Editing a nanobody against TonB

The target is the energy transducer TonB from Paludibaculum: MRIILPLFALLTWGNAASVQQPCKVGGDVSTPIPIVREEPVYTQAARAARINGTVFLTLVVDETGVPAQIKVERWQLKKKRGGKLVSDPMGLDQAAIGAVGQWRFRPARKDGQLVPVRAKVEITFRQ

The starting nanobody, numbered sequentially: QVQLVESGGGLVQAGGTLKLSCAASGSTSGISVMAWYRQAPGKQRELVASIIRNGETDYADSVKGRFTISKDNAENTLYLRMNSLKPEDTAVYYCKAYQRGYGNPDEYWGQGTQVTVSS

Folding the sequences together gives this model.
């Protein structure tokens, strides 16, 4: 389980009511740190198909350390070690979202303020 | 559904103390984070303090050392004890809760309680 904090610029399509736009990690913006983690649940379909690998997620960690806007960026899943990548995640994408939605972070800070920030998380499934 | 009701606001002289309460009711199982926000006239709503289920807290620097967030899990009530109040603490204070959902958490807001600090 790895936390990869991207240097990506925050871009938002919608203007939600009054909420601060997420920052980029780096410079004067601190890194959010996971302090409560929940492990994903392997789906029966993926286990039966012997699917293993990693689901890559993007999210916003808000000013209270709560993940939001959790989206699947991609996955690298295989039926066997050394096998070809599969096109059907067999529900592991949703399982990853479900787990990370339960995570909590120590929020990012900028100039003494708790601020939302963009982050990436990798979720690995192994049998 | 979660419903949040704040109370305990009022008028207080600078240097004074207030204790805000936020009662959570409804389907309150799975509340993982609670927080206090405030909004002064003409300003954006800002986070004041937060507390997660395991008891860890975070504070905005402007209130650290003066304000204390706490939670009574038996009564599903969030508190904010505000000491050494200043006129710049004048705002409507809002309670917020995040509840465990499927994937992205659900969020709920209270209606707010007014705090006015006179000089």
């Amino acid at each position: 389980m790895r936390i990869i904090l991207p240097l990506f610029a925050l871009l938002t399509w919608g203007n939600a009511a009054s909420v601060q736009q997420p920052c980029k990690v780096g410079g004067d913006v601190s890194t959010p740190i996971p302090i409560v983690r929940e492990e994903p649940v392997y789906t029966q379909a993926a286990r039966a198909a012997r699917i293993n690998g990693t689901v890559f997620l993007t999210l916003v960690v808000d000013e209270t350390g709560v993940p939001a806007q959790i989206k699947v960026e991609r996955w690298q899943l295989k039926k066997k070690r050394g096998g070809k990548l599969v096109s059907d995640p067999m529900g592991l994408d949703q399982a990853a979202i479900g787990a990370v939605g339960q995570w909590r972070f120590r929020p990012a800070r900028k100039d003494g303020q708790l601020v939302p920030v963009r982050a990436k998380v990798e979720i690995t499934f192994r049998q | 559904q979660v419903q949040l009701v704040e109370s305990g606001g009022g008028l207080v002289q600078a240097g004074g103390t207030l204790k805000l309460s936020c009662a959570a009711s409804g389907s309150t199982s799975g509340i993982s984070v609670m927080a206090w926000y405030r909004q002064a006239p003409g300003k954006q709503r800002e986070l004041v303090a937060s507390i997660i289920r395991n008891g860890e807290t975070d504070y905005a620097d402007s209130v650290k050392g003066r304000f204390t967030i706490s939670k009574d899990n038996a009564e599903n009530t969030l508190y904010l004890r505000m000491n050494s109040l200043k006129p710049e603490d004048t705002a409507v204070y809002y309670c917020k809760a995040y509840q465990r959902g499927y994937g992205n958490p659900d969020e709920y807001w209270g209606q707010g309680t007014q705090v006015t600090v006179s000089s």

All structures and binding outcomes here are computed predictions, not measurements.

The first mutant combines binder edits Asp58→Asn in CDR2 and Asn104→Thr in CDR3. Asp58 forms a salt bridge with target Arg106 and touches Pro107, while Asn104 hydrogen-bonds to the target backbone at Gln69 and Ile70. With both installed, the binder is predicted to be far superior, and it becomes the working design. Asn58 lies against target Pro107 and Leu114, and Thr104 against Ala68. A neutral residue may suit that nonpolar patch better, though neither edit is tested alone.

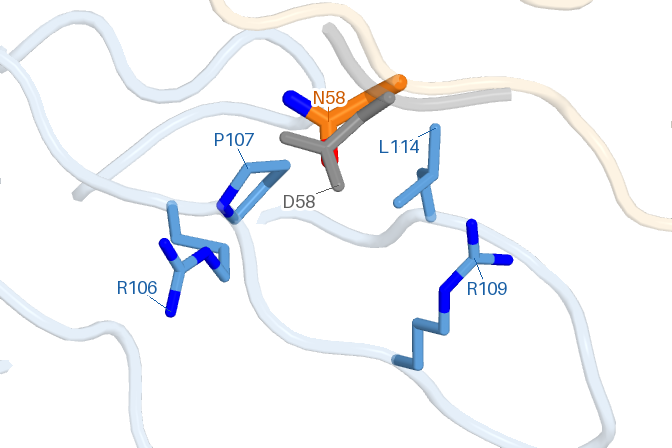
Asp58→Asn near target Arg106, Pro107 and Leu114, with the old side chain gray, the new one orange and target residues blue. The close-ups each come from a single predicted structure, whose polar contacts are dashed; the text follows the consensus of the predictions, so the two can differ.

Next come Arg100→Gln and Thr104→Glu, both in CDR3. Arg100 pairs with target Glu38 and hydrogen-bonds to Gln102; Thr104 touches Ala68. Predicted affinity is retained, and the working design stands. Gln100 loses the salt bridge, while Glu104 bonds to the target's Gln69 and Ile70 backbone, so the changes may offset.

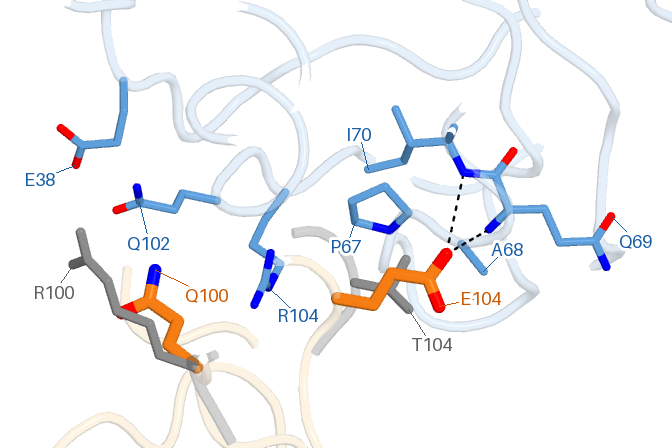
Thr104→Glu and Arg100→Gln near target Glu38, Gln69, Ile70 and Gln102.

Tyr59→Glu and Thr104→Ser change a CDR2 residue whose backbone bonds to target Arg109, and the threonine against Ala68. The pair appears neutral in the prediction and is not kept. Ser104 loses its contact, but Glu59 retains the bond, as expected when the backbone makes it.

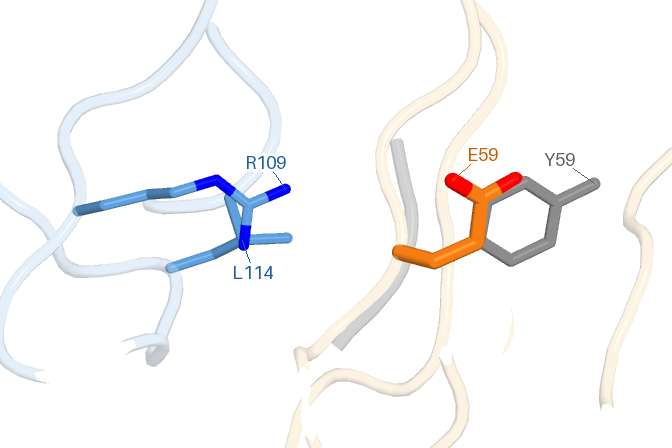
Tyr59→Glu beside target Arg109 and Leu114.

Ser32→Gln in CDR1 replaces a hydrogen-bond partner of target Arg104, and Arg100→Thr replaces the partner of Glu38 and Gln102. This mutant loses a great deal of predicted affinity and is dropped. Both new residues only graze the target, and binder Val33 and Ile52 leave target Arg104. Disruption around that arginine is a plausible cause.

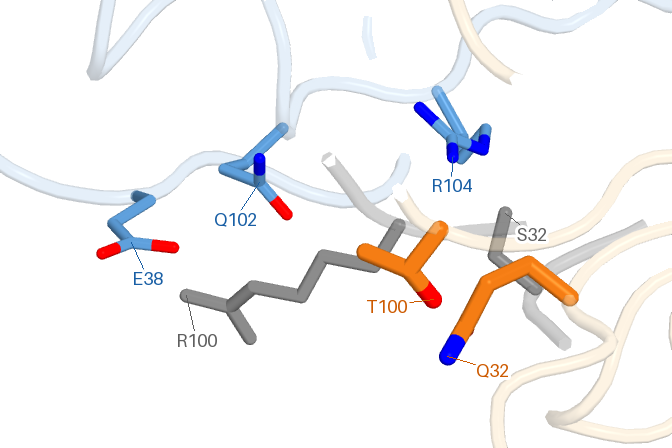
Arg100→Thr and Ser32→Gln near target Glu38, Gln102 and Arg104.

In CDR2, Ser50→Thr alters a contact with target Thr64, and Glu56→Phe alters a residue that touches Ile35 and pairs with Arg106. Think of these as a predicted downgrade, so neither stays. Thr50 still meets Thr64 and Phe56 touches both old partners, but the ring probably cannot make up for the lost charge.

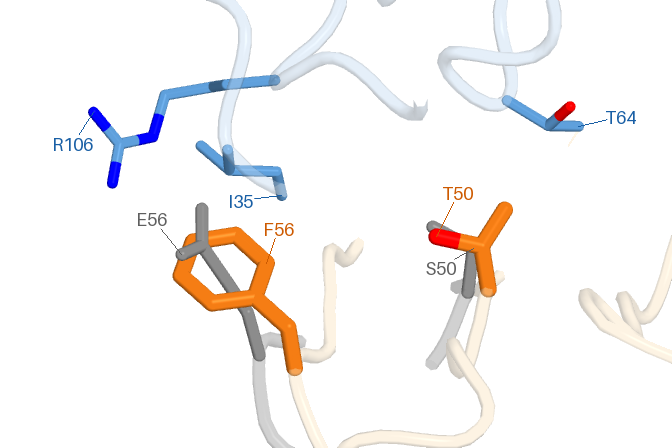
Glu56→Phe and Ser50→Thr near target Ile35, Thr64 and Arg106.

Glu56→Trp changes that Arg106 partner again, alongside Glu107→Asn, which removes a CDR3 acid near target Asp62. What they produce is much weaker predicted binding, and both are discarded. No reliable pose emerges, so contacts cannot explain the result.

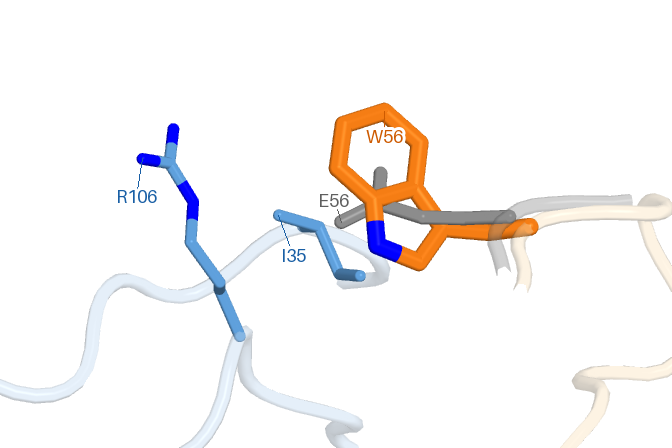
Glu56→Trp with target Ile35 and Arg106.

Glu56→Ile at the same salt bridge comes with Gly103→Tyr, where CDR3 skims the target helix around Ile97 and Gly98. With these installed, the binder is expected to be far inferior, and the working design holds. Tyr103 reaches target Gly98, but Ile56 touches only Ile35, and binder contacts with target Arg104 and Val36 vanish. The missing acid may again matter.

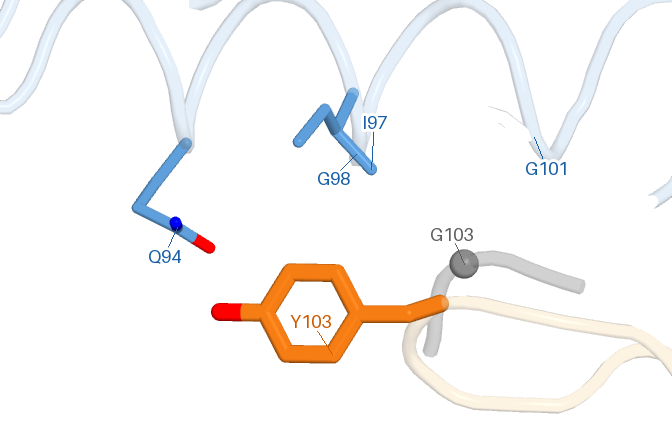
Gly103→Tyr beside target Gln94, Ile97, Gly98 and Gly101.

Glu56→Gln removes the charge facing target Arg106, while Tyr98→Arg replaces a CDR3 ring that bonds to target Asp62 and Thr64 and touches Val66. Predicted affinity is greatly diminished, and the mutant is set aside. Without a trustworthy pose, the structural cause is unclear.

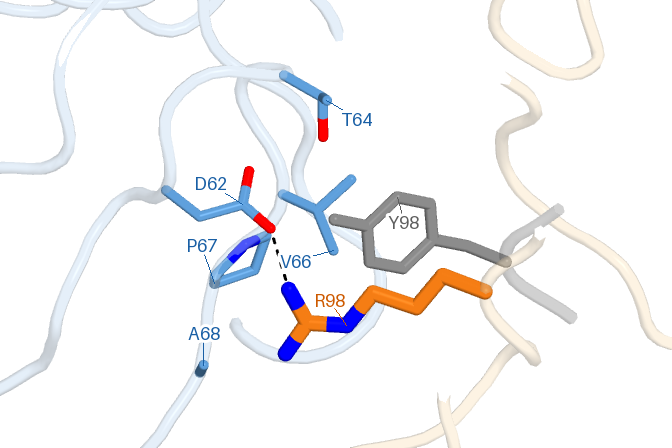
Tyr98→Arg with target Asp62, Thr64 and Val66.

The next mutant carries Ile52→Phe and Asn54→Asp in CDR2, plus Arg100→Gln. Ile52 touches target Ile35 and Arg104, Asn54 touches Val36, and Arg100 engages Glu38 and Gln102. The trio appears to boost predicted binding and becomes the working design. Phe52 keeps both partners, Asp54 has no stable contact, and Gln100 rests on target Gln102. An aromatic face and a nearby acid may suit target Arg104, but the credit cannot be divided.

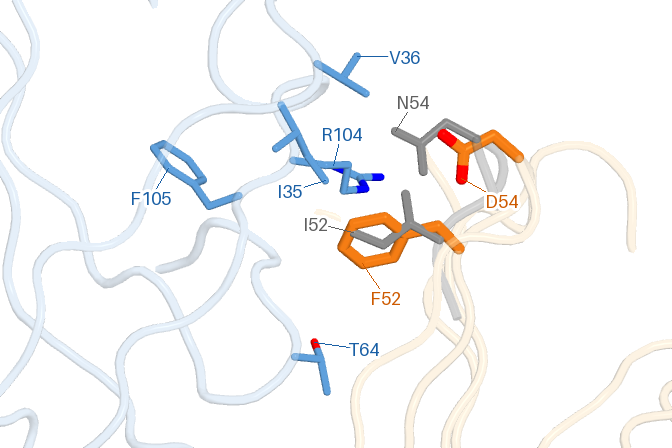
Ile52→Phe and Asn54→Asp near target Ile35, Val36 and Arg104.

Phe52→Leu, Glu56→Asp and Pro105→Ala shrink residues that meet target Ile35 and Arg104, Arg106, and Val66, respectively. This variant loses much of its modelled affinity and is dropped. Leu52 and Asp56 keep their partners, but Ala105 hardly reaches Val66, and binder Thr104 leaves target Ala68. Losing the proline may loosen CDR3.

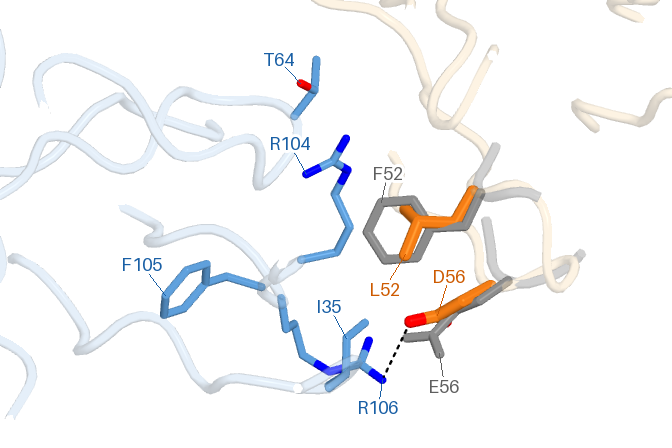
Phe52→Leu and Glu56→Asp near target Ile35, Arg104 and Arg106.

Tyr59→Phe changes the residue whose backbone bonds to target Arg109, and Tyr98→Ser removes the ring against Asp62, Thr64 and Val66. Think of the pair as a predicted upgrade, and the new working design. Phe59 keeps its bond, while Ser98 makes no lasting contact. Binder Phe52 shifts from target Ile35 onto Thr64 and Val66, and binder Glu56 releases Arg106. The smaller residue at 98 may let the interface resettle.

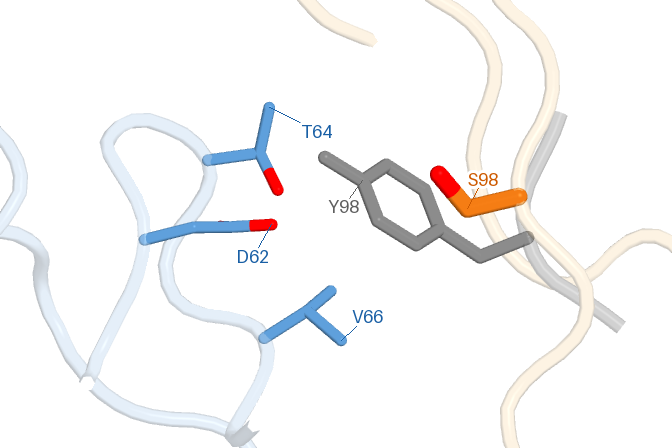
Tyr98→Ser near target Asp62, Thr64 and Val66.

Now come Asp54→Asn, Thr57→Ala and Gln100→Arg. In the working design, Asp54 now pairs with target Arg104, Thr57 has no regular partner, and Gln100 touches Val66 and bonds to the target backbone at Gly101 and Trp103. What the edits produce is weaker predicted binding, so none is kept. Arg100 just rests on target Gln102, Asn54 grazes Val36, and binder Phe52 leaves Thr64 and Val66. The lost salt bridge is a likely contributor.

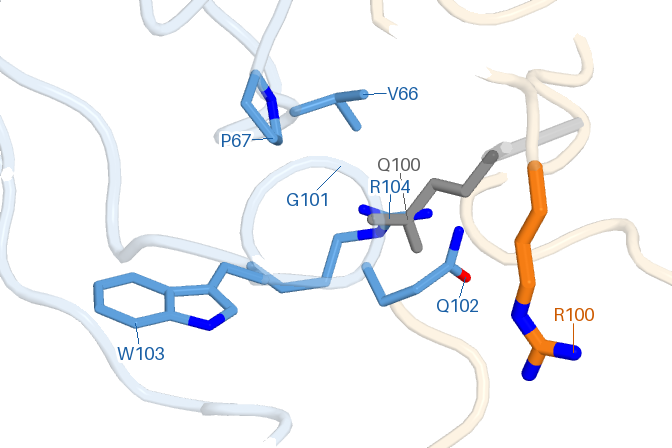
Gln100→Arg near target Val66, Gly101, Gln102 and Trp103.

Asn58→Leu changes the contact with target Pro107, and Tyr102→Lys changes a CDR3 ring lying on Ile97 and Gly98. With both installed, the binder is predicted to be equivalent, and the working design stays. Leu58 adds target Leu114, while Lys102 keeps only Gly98. Both positions seem to allow some variety.

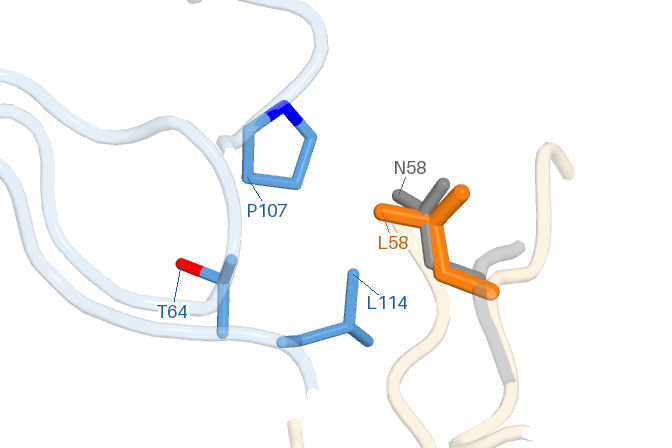
Asn58→Leu near target Pro107 and Leu114.

Asp54→Gln and Tyr102→His replace the partner of target Arg104 and the ring on Ile97 and Gly98. Computed affinity is diminished, and both are discarded. His102 bonds to target Gln94 and touches Ile97, but Gln54 finds no partner and binder Phe52 leaves Val66, again suggesting that the acid helps position CDR2.

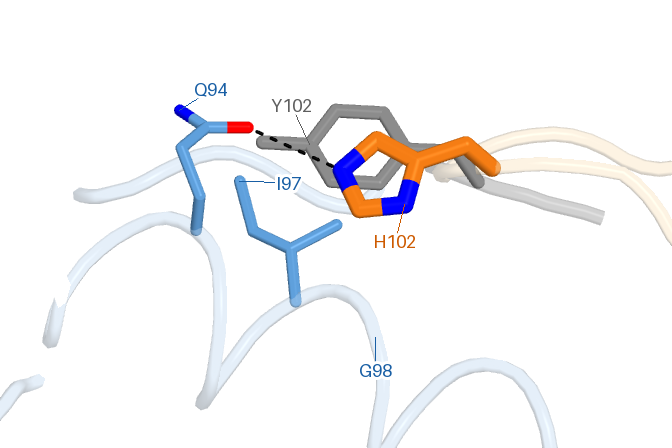
Tyr102→His beside target Gln94, Ile97 and Gly98.

Tyr102→Pro alters that same helix contact, and Thr104→Leu removes a hydrogen bond to the target's Gln69 backbone. The pair appears to compromise predicted binding severely and is dropped. Leu104 touches target Ala68 and Ile70, but Pro102 loses contact, and binder Gly103 loses its backbone bonds to Gln69 and Ile70. Proline's restricted backbone may distort the loop.

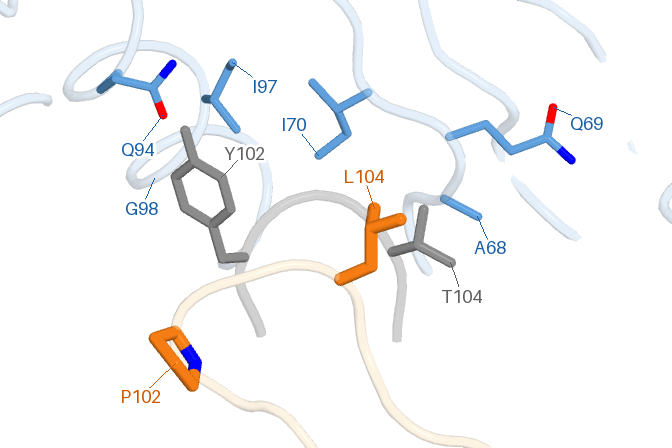
Thr104→Leu and Tyr102→Pro near target Ala68, Gln69, Ile70 and Ile97.

Asp54→Asn at the target Arg104 salt bridge is now paired with Gly101→Ile, where CDR3 brushes target Gly101 and Gln102. The mutant suffers a large loss of predicted affinity and is not kept. Asn54 only skims target Val36, Ile101 makes no stable contact, and binder Ser50 and Phe52 leave Thr64. A branched residue in the loop may compound the lost charge.

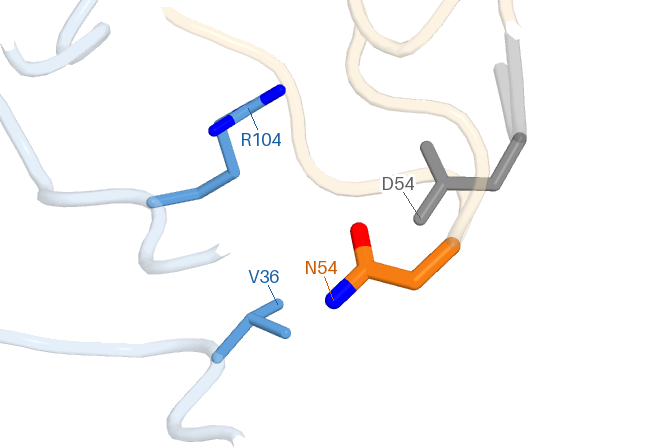
Asp54→Asn near target Val36 and Arg104.

Gln100→Arg and Gly101→Ser change the residue bonded to the target's Gly101 and Trp103 backbone, and its lightly touching neighbor. Think of these as neutral for predicted binding; the working design remains. Arg100 preserves both bonds, and Ser101 has no steady partner. This hints that Arg100 was not the main problem when combined with Asn54 and Ala57.

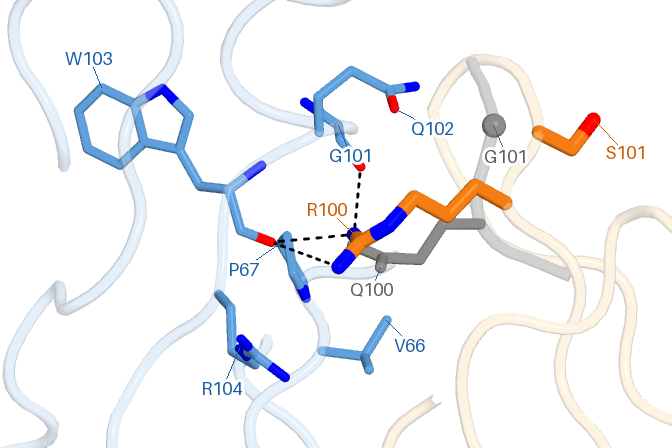
Gln100→Arg and Gly101→Ser near target Gly101, Gln102 and Trp103.

Gly103→Ser changes the CDR3 residue whose backbone bonds to target Gln69 and Ile70, while Asp106→Val changes one with no regular target contact. What they produce is tighter predicted binding, and both are kept. Ser103 retains the bonds and also packs against Ile70, and binder Gly101 and Tyr102 gain bonds to target Gln102 and Gln94. Serine may steady the loop, although Val106, still out of contact, could contribute indirectly.

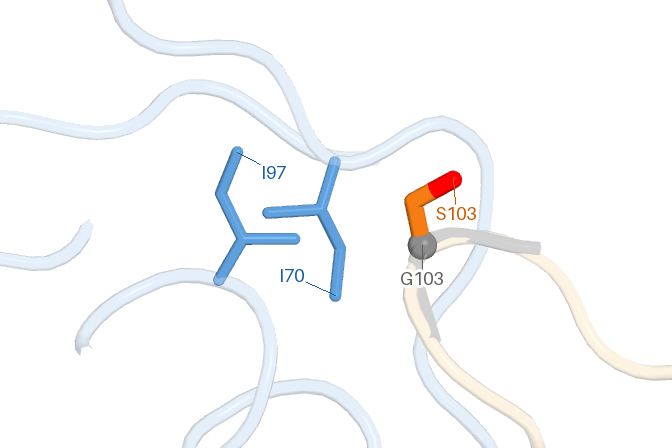
Gly103→Ser beside target Ile70 and Ile97.

That mutant is the best overall, with a confidently modelled interface and far better predicted binding than the start. It carries Ile52→Phe, Asn54→Asp, Asp58→Asn, Tyr59→Phe, Tyr98→Ser, Arg100→Gln, Gly103→Ser, Asn104→Thr and Asp106→Val.

Its sequence is: QVQLVESGGGLVQAGGTLKLSCAASGSTSGISVMAWYRQAPGKQRELVASIFRDGETNFADSVKGRFTISKDNAENTLYLRMNSLKPEDTAVYYCKASQQGYSTPVEYWGQGTQVTVSS

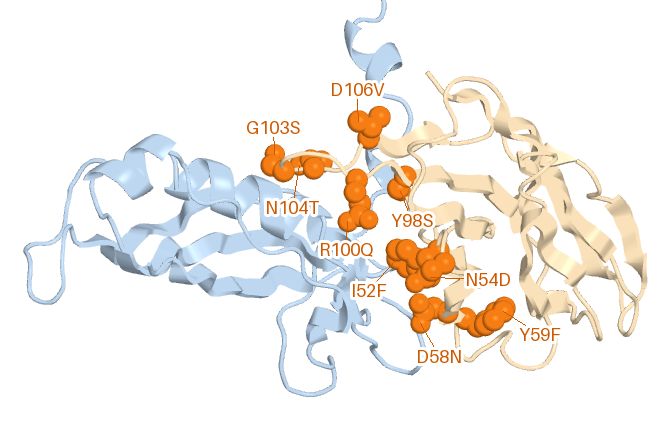
The final complex, with the target pale blue, the binder pale orange and side chains that differ from the start as orange spheres.

For this target, the predictions favor acids at binder 54 and 56, both finally paired with target Arg104, and an aromatic ring at 52 covering Thr64, Val66 and Arg104. They favor a neutral residue at 58 against target Pro107, and small serine at 98. The unedited framework also contributes, with binder Tyr37 and Leu47 against target Glu63, and binder Asp61 pairing with Arg109.

In CDR3, they favor a long hydrogen-bonding side chain at 100, small residues at 101 and 103, tyrosine or lysine at 102 against the target helix, a polar residue at 104, and proline at 105. Avoid neutralizing 54 or 56, adding bulk at 101 or 103, or placing proline at 102, bearing in mind that each of these was tried only alongside other edits.